The target is ribonuclease VapC from Actinomycetes, a member of a family of toxins from bacterial toxin-antitoxin systems.

Target sequence: MALRIVVDPNVWIAALITDKDDAATVLVARAVLAGDVTAVVSPHLLAELASVLARPKLRRWITPEDAAALVSDLTAIGEPHADPADPPARCRDPKDDYLVALAEAAGALLVTGDGDLLEMEGPKPPTVTPRGLLELLRP

Starting sequence of the 69-residue minibinder: MSREEDREALRRFLRALRALVEAGLSLEEAQEIMRRAAERGLIPGFFPESAARRAKLYYPLIKEALKER

Here is the predicted structure of the unmutated complex.
């Protein structure tokens, strides 16, 4: 049984434009694509991923067609989960409330490099950095 | 095609691409091989342009991950 995670869309961005100093995001992306971990996905998460990958500033690394291919592939390999209807207001950036609620509802680990999410106070899903995830996967 | 079939097709594609990267092929060489394999029906579930696009997209991720081993 593979570990279940919710991957912050920004981790996918970092993996796709990575340099050697950010290799952890590449290894997480690889683990999801290989099936070593299970990526939980939802309609909101996939739409947000599509939206952030479509940003014009990313075009020198990612064409719109490349972004569509990744979203399609994650839809195929991901574990589908419904978005909670009324995510609690918990994040400094309200646009992230859905992500925290999804991970909590799914019983999944939230994987993110965002300090605001990593340092949230109060009850939250287990939240780790990409490197933290890789350390959990070591034999 | 079902989601399970799509998942299996993608997994087979990624294993084939990884083999080409491990063999030392360049991005362009791997991309062309995967395109031709799709044209010949050797990787079911992918049209040639879809195979070429995914090869280009995923090649850097696979190559960088191999460096970490």
């Amino acid at each position: 049984m593979a570990l279940r995670i919710v991957v912050d869309p920004n981790v996918w961005i970092a993996a796709l434009i990575t340099d050697k100093d950010d290799a952890a995001t590449v290894l997480v992306a690889r683990a999801v694509l290989a099936g070593d971990v299970t990526a939980v996905v939802s309609p909101h998460l996939l739409a947000e991923l599509a939206s952030v990958l479509a940003r014009p500033k990313l075009r020198r690394w990612i064409t719109p067609e490349d972004a569509a291919a990744l979203v399609s592939d994650l839809t195929a390999i991901g574990e589908p989960h419904a978005d909670p209807a009324d995510p609690p207001a918990r994040c400094r950036d309200p646009k992230d409330d859905y992500l925290v609620a999804l991970a909590e509802a799914a019983g999944a680990l939230l994987v993110t490099g965002d300090g605001d999410l990593l340092e949230m106070e109060g009850p939250k899903p287990p939240t780790v950095t990409p490197r933290g995830l890789l350390e959990l996967l070591r034999p | 095609m079902s989601r399970e079939e799509d998942r299996e097709a993608l997994r087979r594609f990624l294993r084939a691409l990884r083999a080409l990267v491990e063999a030392g092929l360049s991005l362009e060489e791997a991309q062309e091989i995967m395109r031709r394999a799709a044209e010949r029906g050797l990787i079911p579930g992918f049209f040639p342009e879809s195979a070429a696009r995914r090869a280009k997209l995923y090649y850097p991720l696979i190559k960088e991950a191999l460096k970490e081993r």

The site is mostly helical. On the target, hydrophobic residues including Val26, Leu33, Leu70 and Ile77 lie alongside the basic Arg30 and the acidic Glu65, Asp66 and Asp73. The binder meets this surface with its first and third helices.

Structures and outcomes alike come from computer prediction, not from an assay. Each candidate is made from, and compared with, the best design so far, called the baseline.

## Candidate 1: Y58R

Tyr58, on the binder's third helix, rests against target Leu33, Leu70 and Asp73 and hydrogen bonds to the aspartate. Y58R puts a flexible, positive side chain there. It scores far below the baseline, with no reliable binding pose. Arginine could in principle pair with Asp73, but its charge probably sits poorly between two leucines.

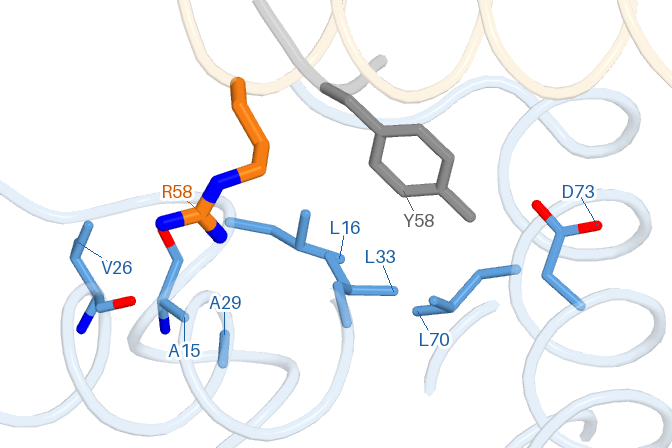
Y58R laid onto the baseline pose, with the old side chain gray, the new one orange and target residues, including Leu33, Leu70 and Asp73, blue. Each close-up shows one of several predicted models, with close polar atoms joined by dashes; the discussion ignores those that don't recur across predictions.

## Candidate 2: Y58L

Y58L offers the same target leucines a hydrophobic partner with no ring or hydroxyl. The substitution is predicted to be severely damaging, and the binder's placement becomes uncertain. Hydrophobic character alone seems insufficient here.

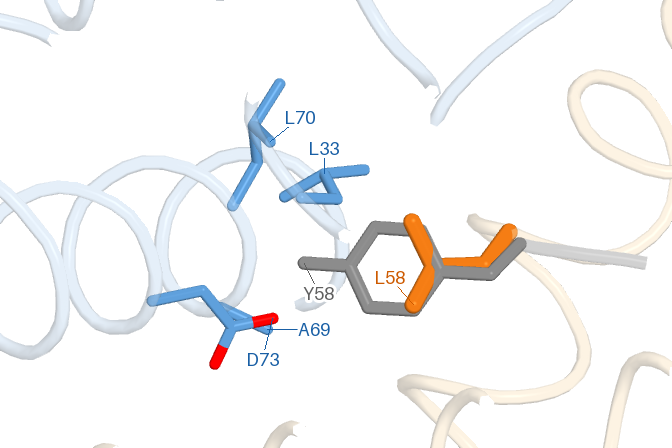
Y58L beside target Leu33, Ala69, Leu70 and Asp73.

## Candidate 3: Y58V

Y58V exchanges the ring that spans target Leu33 and Leu70 for a short, beta-branched side chain. This candidate greatly underperforms in silico, yielding no dependable complex. Valine probably cannot reach as far as tyrosine, and it has no group to bond with target Asp73.

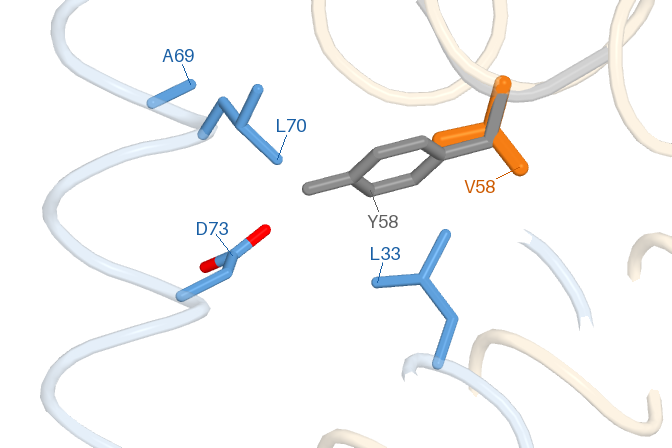
Y58V overlaid on the baseline pose, near target Leu33, Leu70 and Asp73.

## Candidate 4: Y58F

Y58F keeps the ring and removes only the hydroxyl that bonds to target Asp73. It scores far below the baseline and lacks a trustworthy pose. Because the two residues differ by one oxygen, the comparison suggests that the hydrogen bond is central to the tyrosine's role.

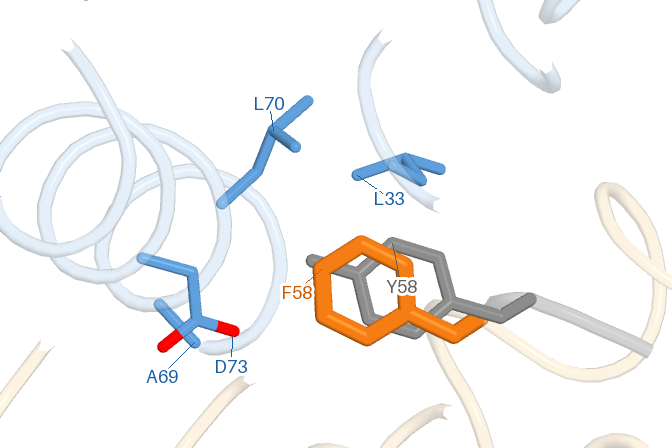
Y58F with target Leu33, Ala69, Leu70 and Asp73.

## Candidate 5: Y58S

Y58S does the converse, keeping a hydroxyl while removing the ring that touches the target leucines. It is computed to be highly unfavorable, with no well-defined binding mode. Serine is probably too short to fill the space or reach target Asp73, so the position appears to need ring and hydroxyl together.

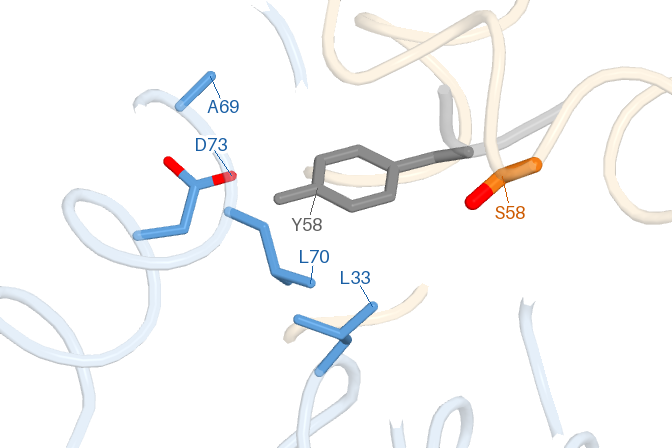
Y58S near target Leu33, Ala69, Leu70 and Asp73.

## Candidate 6: L42R

L42R introduces a charge at Leu42, a binder loop residue with no consistent target contact. The candidate falls far below the baseline, and the prediction cannot place it reliably. Interface contacts do not explain this result; the leucine may support the binder's own fold.

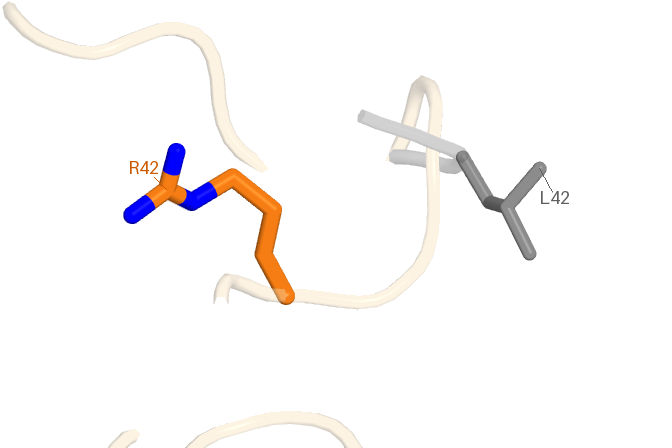
L42R laid onto the baseline pose, with no target residue close enough to draw.

## Candidate 7: R54K

Arg54, on the binder's third helix, lies against target Ala69 and Asp73 and forms a salt bridge with the latter. R54K retains the positive charge. It is predicted to be strongly damaging, leaving the pose unresolved. Charge alone is apparently not enough: arginine's longer reach and flat guanidinium group, which can donate several hydrogen bonds, may matter too.

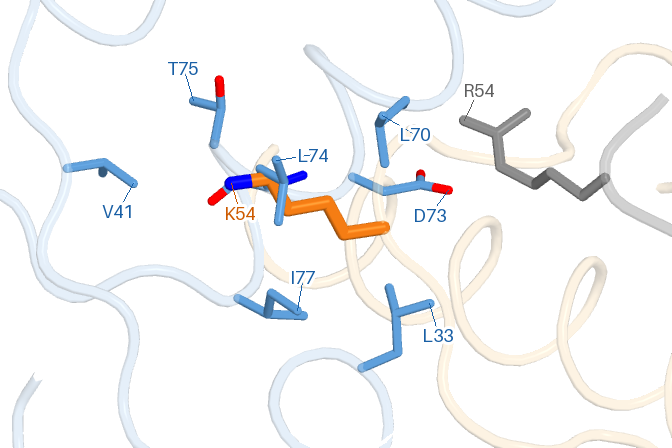
R54K overlaid on the baseline pose, with target residues including Leu70, Asp73 and Ile77.

## Candidate 8: A65I

A65I enlarges Ala65, which touches target Arg30 from late in the binder's third helix. It underperforms by a wide margin in silico, and no credible pose emerges. Isoleucine may crowd a close approach between the proteins, and it favors helices less than alanine does. The starting design remains the baseline.

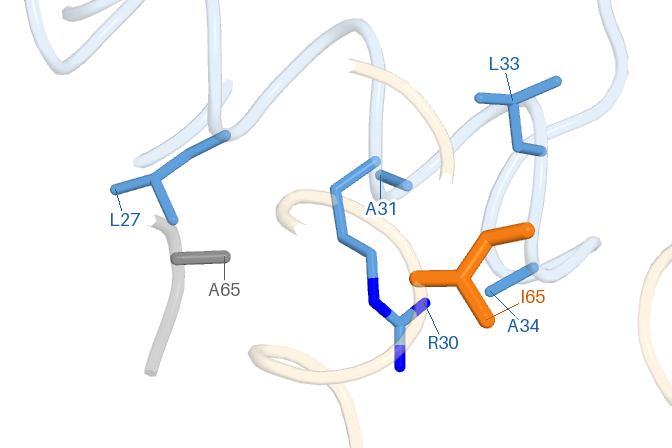
A65I laid onto the baseline pose, near target Leu27, Arg30 and Leu33.

## Candidate 9: L10V

L10V shortens Leu10, which contacts target Asp73 from the binder's first helix. This candidate scores far above the baseline and replaces it. Val10 keeps the contact with Asp73 and adds one with target Ile77. Its compact shape probably fits more snugly here, showing how a smaller side chain can gain a packing partner.

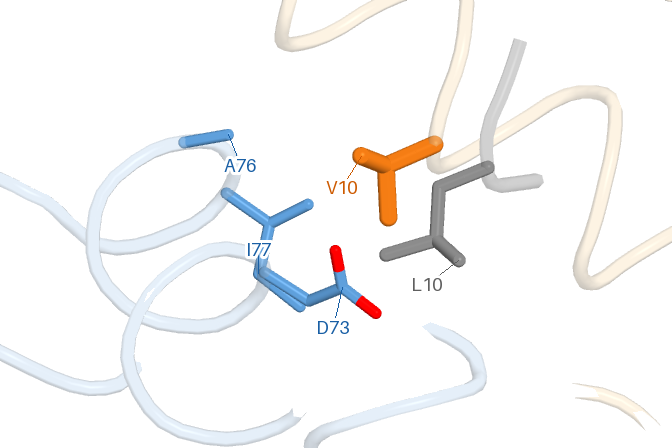
L10V facing target Asp73, Ala76 and Ile77.

## Candidate 10: R18P

Arg18, on the binder's first helix, lies close to the like charge of target Arg30. R18P replaces it with uncharged proline. The substitution is computed to be very unfavorable, and the complex is no longer predicted with confidence. Proline lacks the backbone amide hydrogen that a helix uses, so distortion probably outweighs any relief from repulsion.

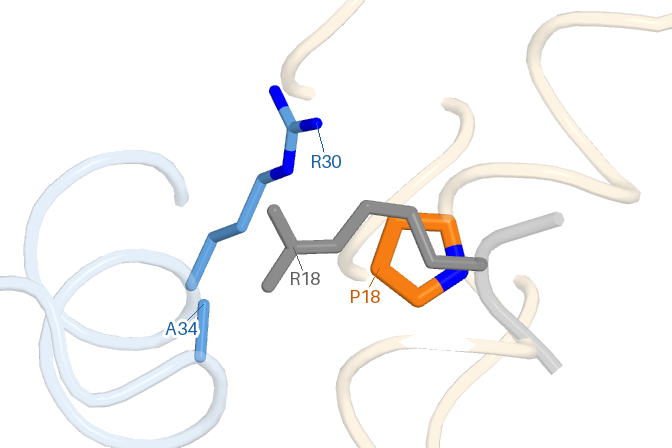
R18P near target Arg30 and Ala34.

## Candidate 11: R53Y

R53Y places a neutral aromatic residue on the binder's third helix, where Arg53 contacts target Glu65 and Asp66. It scores below the baseline. Tyr53 still touches Glu65 but loses Asp66, while binder Tyr58 regains packing against target Asp73. A positive side chain probably complements this acidic patch better, and Arg53 stays.

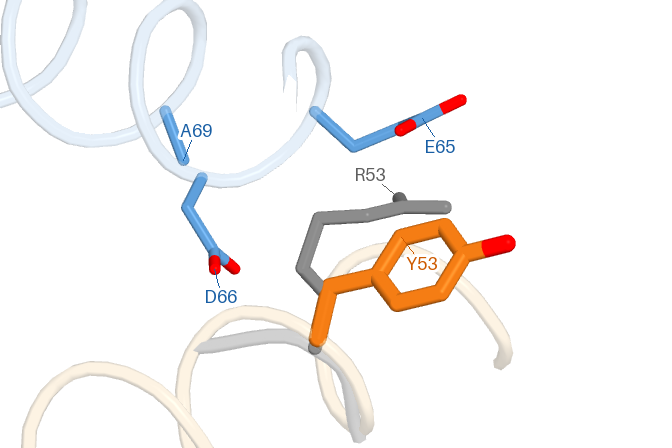
R53Y beside target Glu65, Asp66 and Ala69.

## Candidate 12: R11F

Arg11, on the binder's first helix, hydrogen bonds to the backbone of target Leu33 and touches target Ile77. R11F substitutes a nonpolar ring. The change is predicted to be advantageous and joins L10V in the baseline. Phe11 gives up the hydrogen bond but settles against target Leu33, Ala34, Gly35 and Ile77. Covering this largely nonpolar patch is probably worth more than the lost bond.

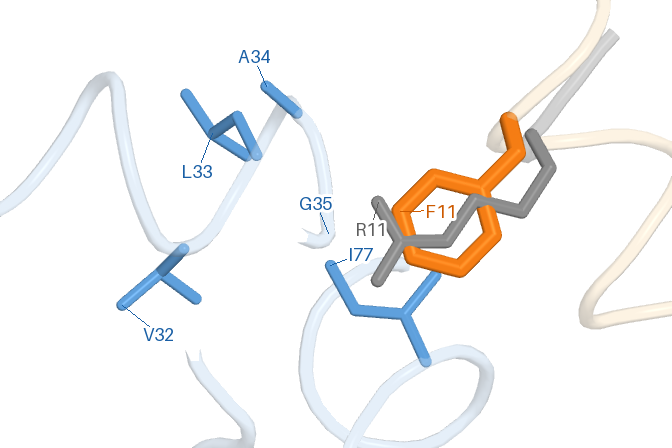
R11F with target Val32, Leu33, Ala34, Gly35 and Ile77.

## Candidate 13: R54F

R54F makes the same exchange at binder Arg54, which contacts target Ala69 and pairs with target Asp73. The candidate greatly underperforms in silico, with no dependable pose. Phenylalanine cannot form the salt bridge. Taken with R54K, this suggests that the position needs both the charge and the geometry of arginine.

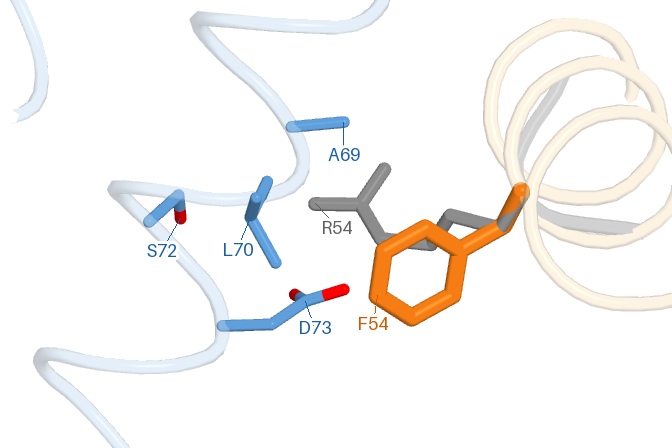
R54F overlaid on the baseline pose, near target Ala69, Leu70, Ser72 and Asp73.

## Candidate 14: R18E

R18E reverses the charge of binder Arg18, which in the current baseline presses against target Arg30. It outperforms the baseline in silico and is carried forward. Glu18 forms a salt bridge with Arg30. Elsewhere, binder Leu61 gains contacts with target Ala29 and Arg30, and binder Glu64 with target Val26. The likely benefit is that repulsion becomes attraction through a residue that, unlike proline, suits a helix.

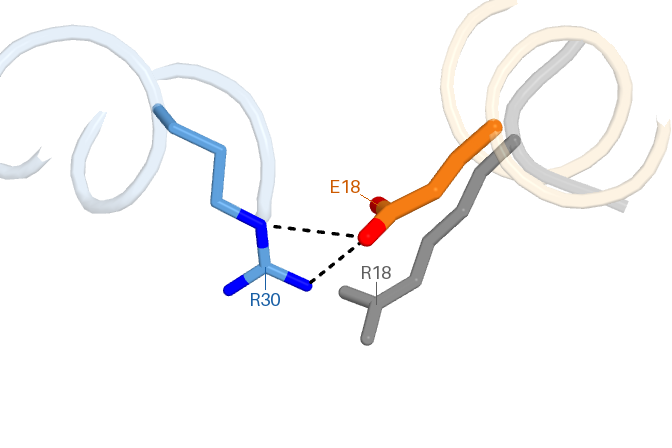
R18E opposite target Arg30.

## Candidate 15: Y58E

Binder Tyr58 still lies against target Leu33 and Leu70 and bonds to target Asp73. Y58E makes the position acidic. It is predicted to be severely damaging, and the binding mode becomes uncertain. Glutamate probably repels the aspartate while offering the leucines little nonpolar surface.

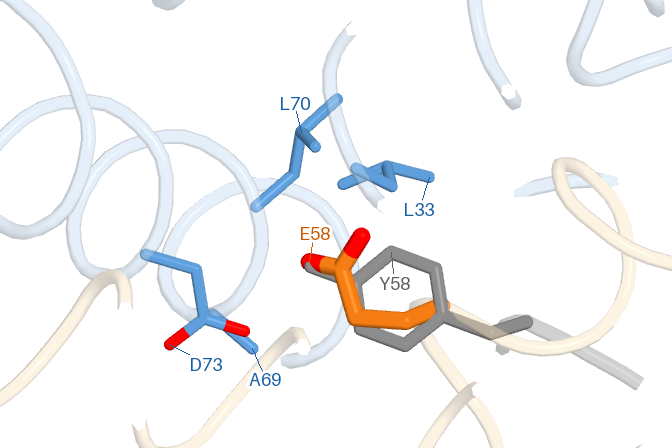
Y58E laid onto the baseline pose, with target Leu33, Leu70 and Asp73.

## Candidate 16: R7F

R7F puts an aromatic ring on the binder's first helix, where Arg7 touches target Ile77. The candidate scores far below the baseline and cannot be placed reliably. That contact alone does not explain the loss, though a rigid ring may fail to fit where flexible arginine can bend along the surface.

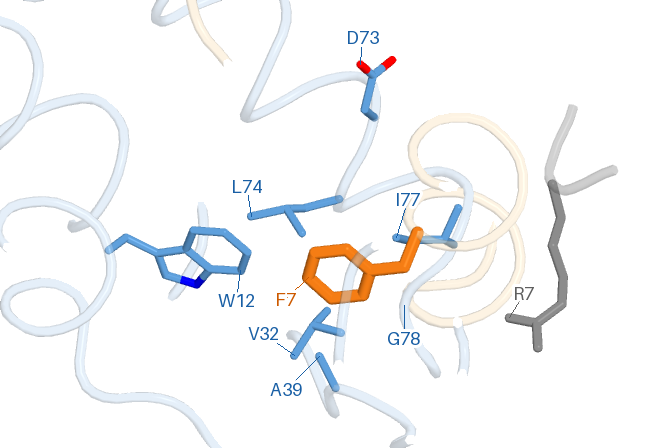
R7F overlaid on the baseline pose, among target residues including Asp73, Ile77 and Gly78.

## The resulting design

The best design is candidate 14, carrying L10V+R11F+R18E. It scores far above the starting design, and its interface is predicted with confidence.

Final sequence: MSREEDREAVFRFLRALEALVEAGLSLEEAQEIMRRAAERGLIPGFFPESAARRAKLYYPLIKEALKER

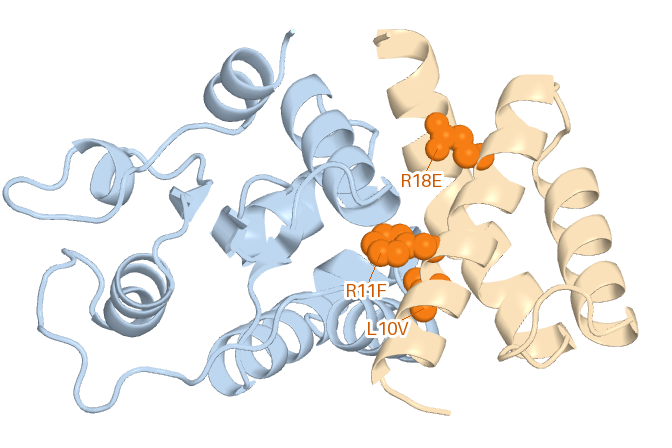
The final complex, with the target pale blue, the binder pale orange and the side chains of L10V+R11F+R18E as orange spheres.

The predictions favor a binder whose third helix engages target Asp73 through tyrosine at position 58 and arginine at 54, with the tyrosine ring also covering target Leu33 and Leu70. Binder Leu57 and Leu61 extend the hydrophobic contact, although neither is varied here. Arginine is preferred to tyrosine at binder position 53, facing target Glu65 and Asp66, and small alanine to isoleucine at 65.

On the binder's first helix, the predictions favor compact valine at 10 against target Ile77, phenylalanine at 11 over target Leu33 through Gly35, and glutamate at 18 opposite target Arg30. They argue against even conservative substitutions at binder positions 54 and 58, and against proline at 18, phenylalanine at 7 and arginine at loop position 42.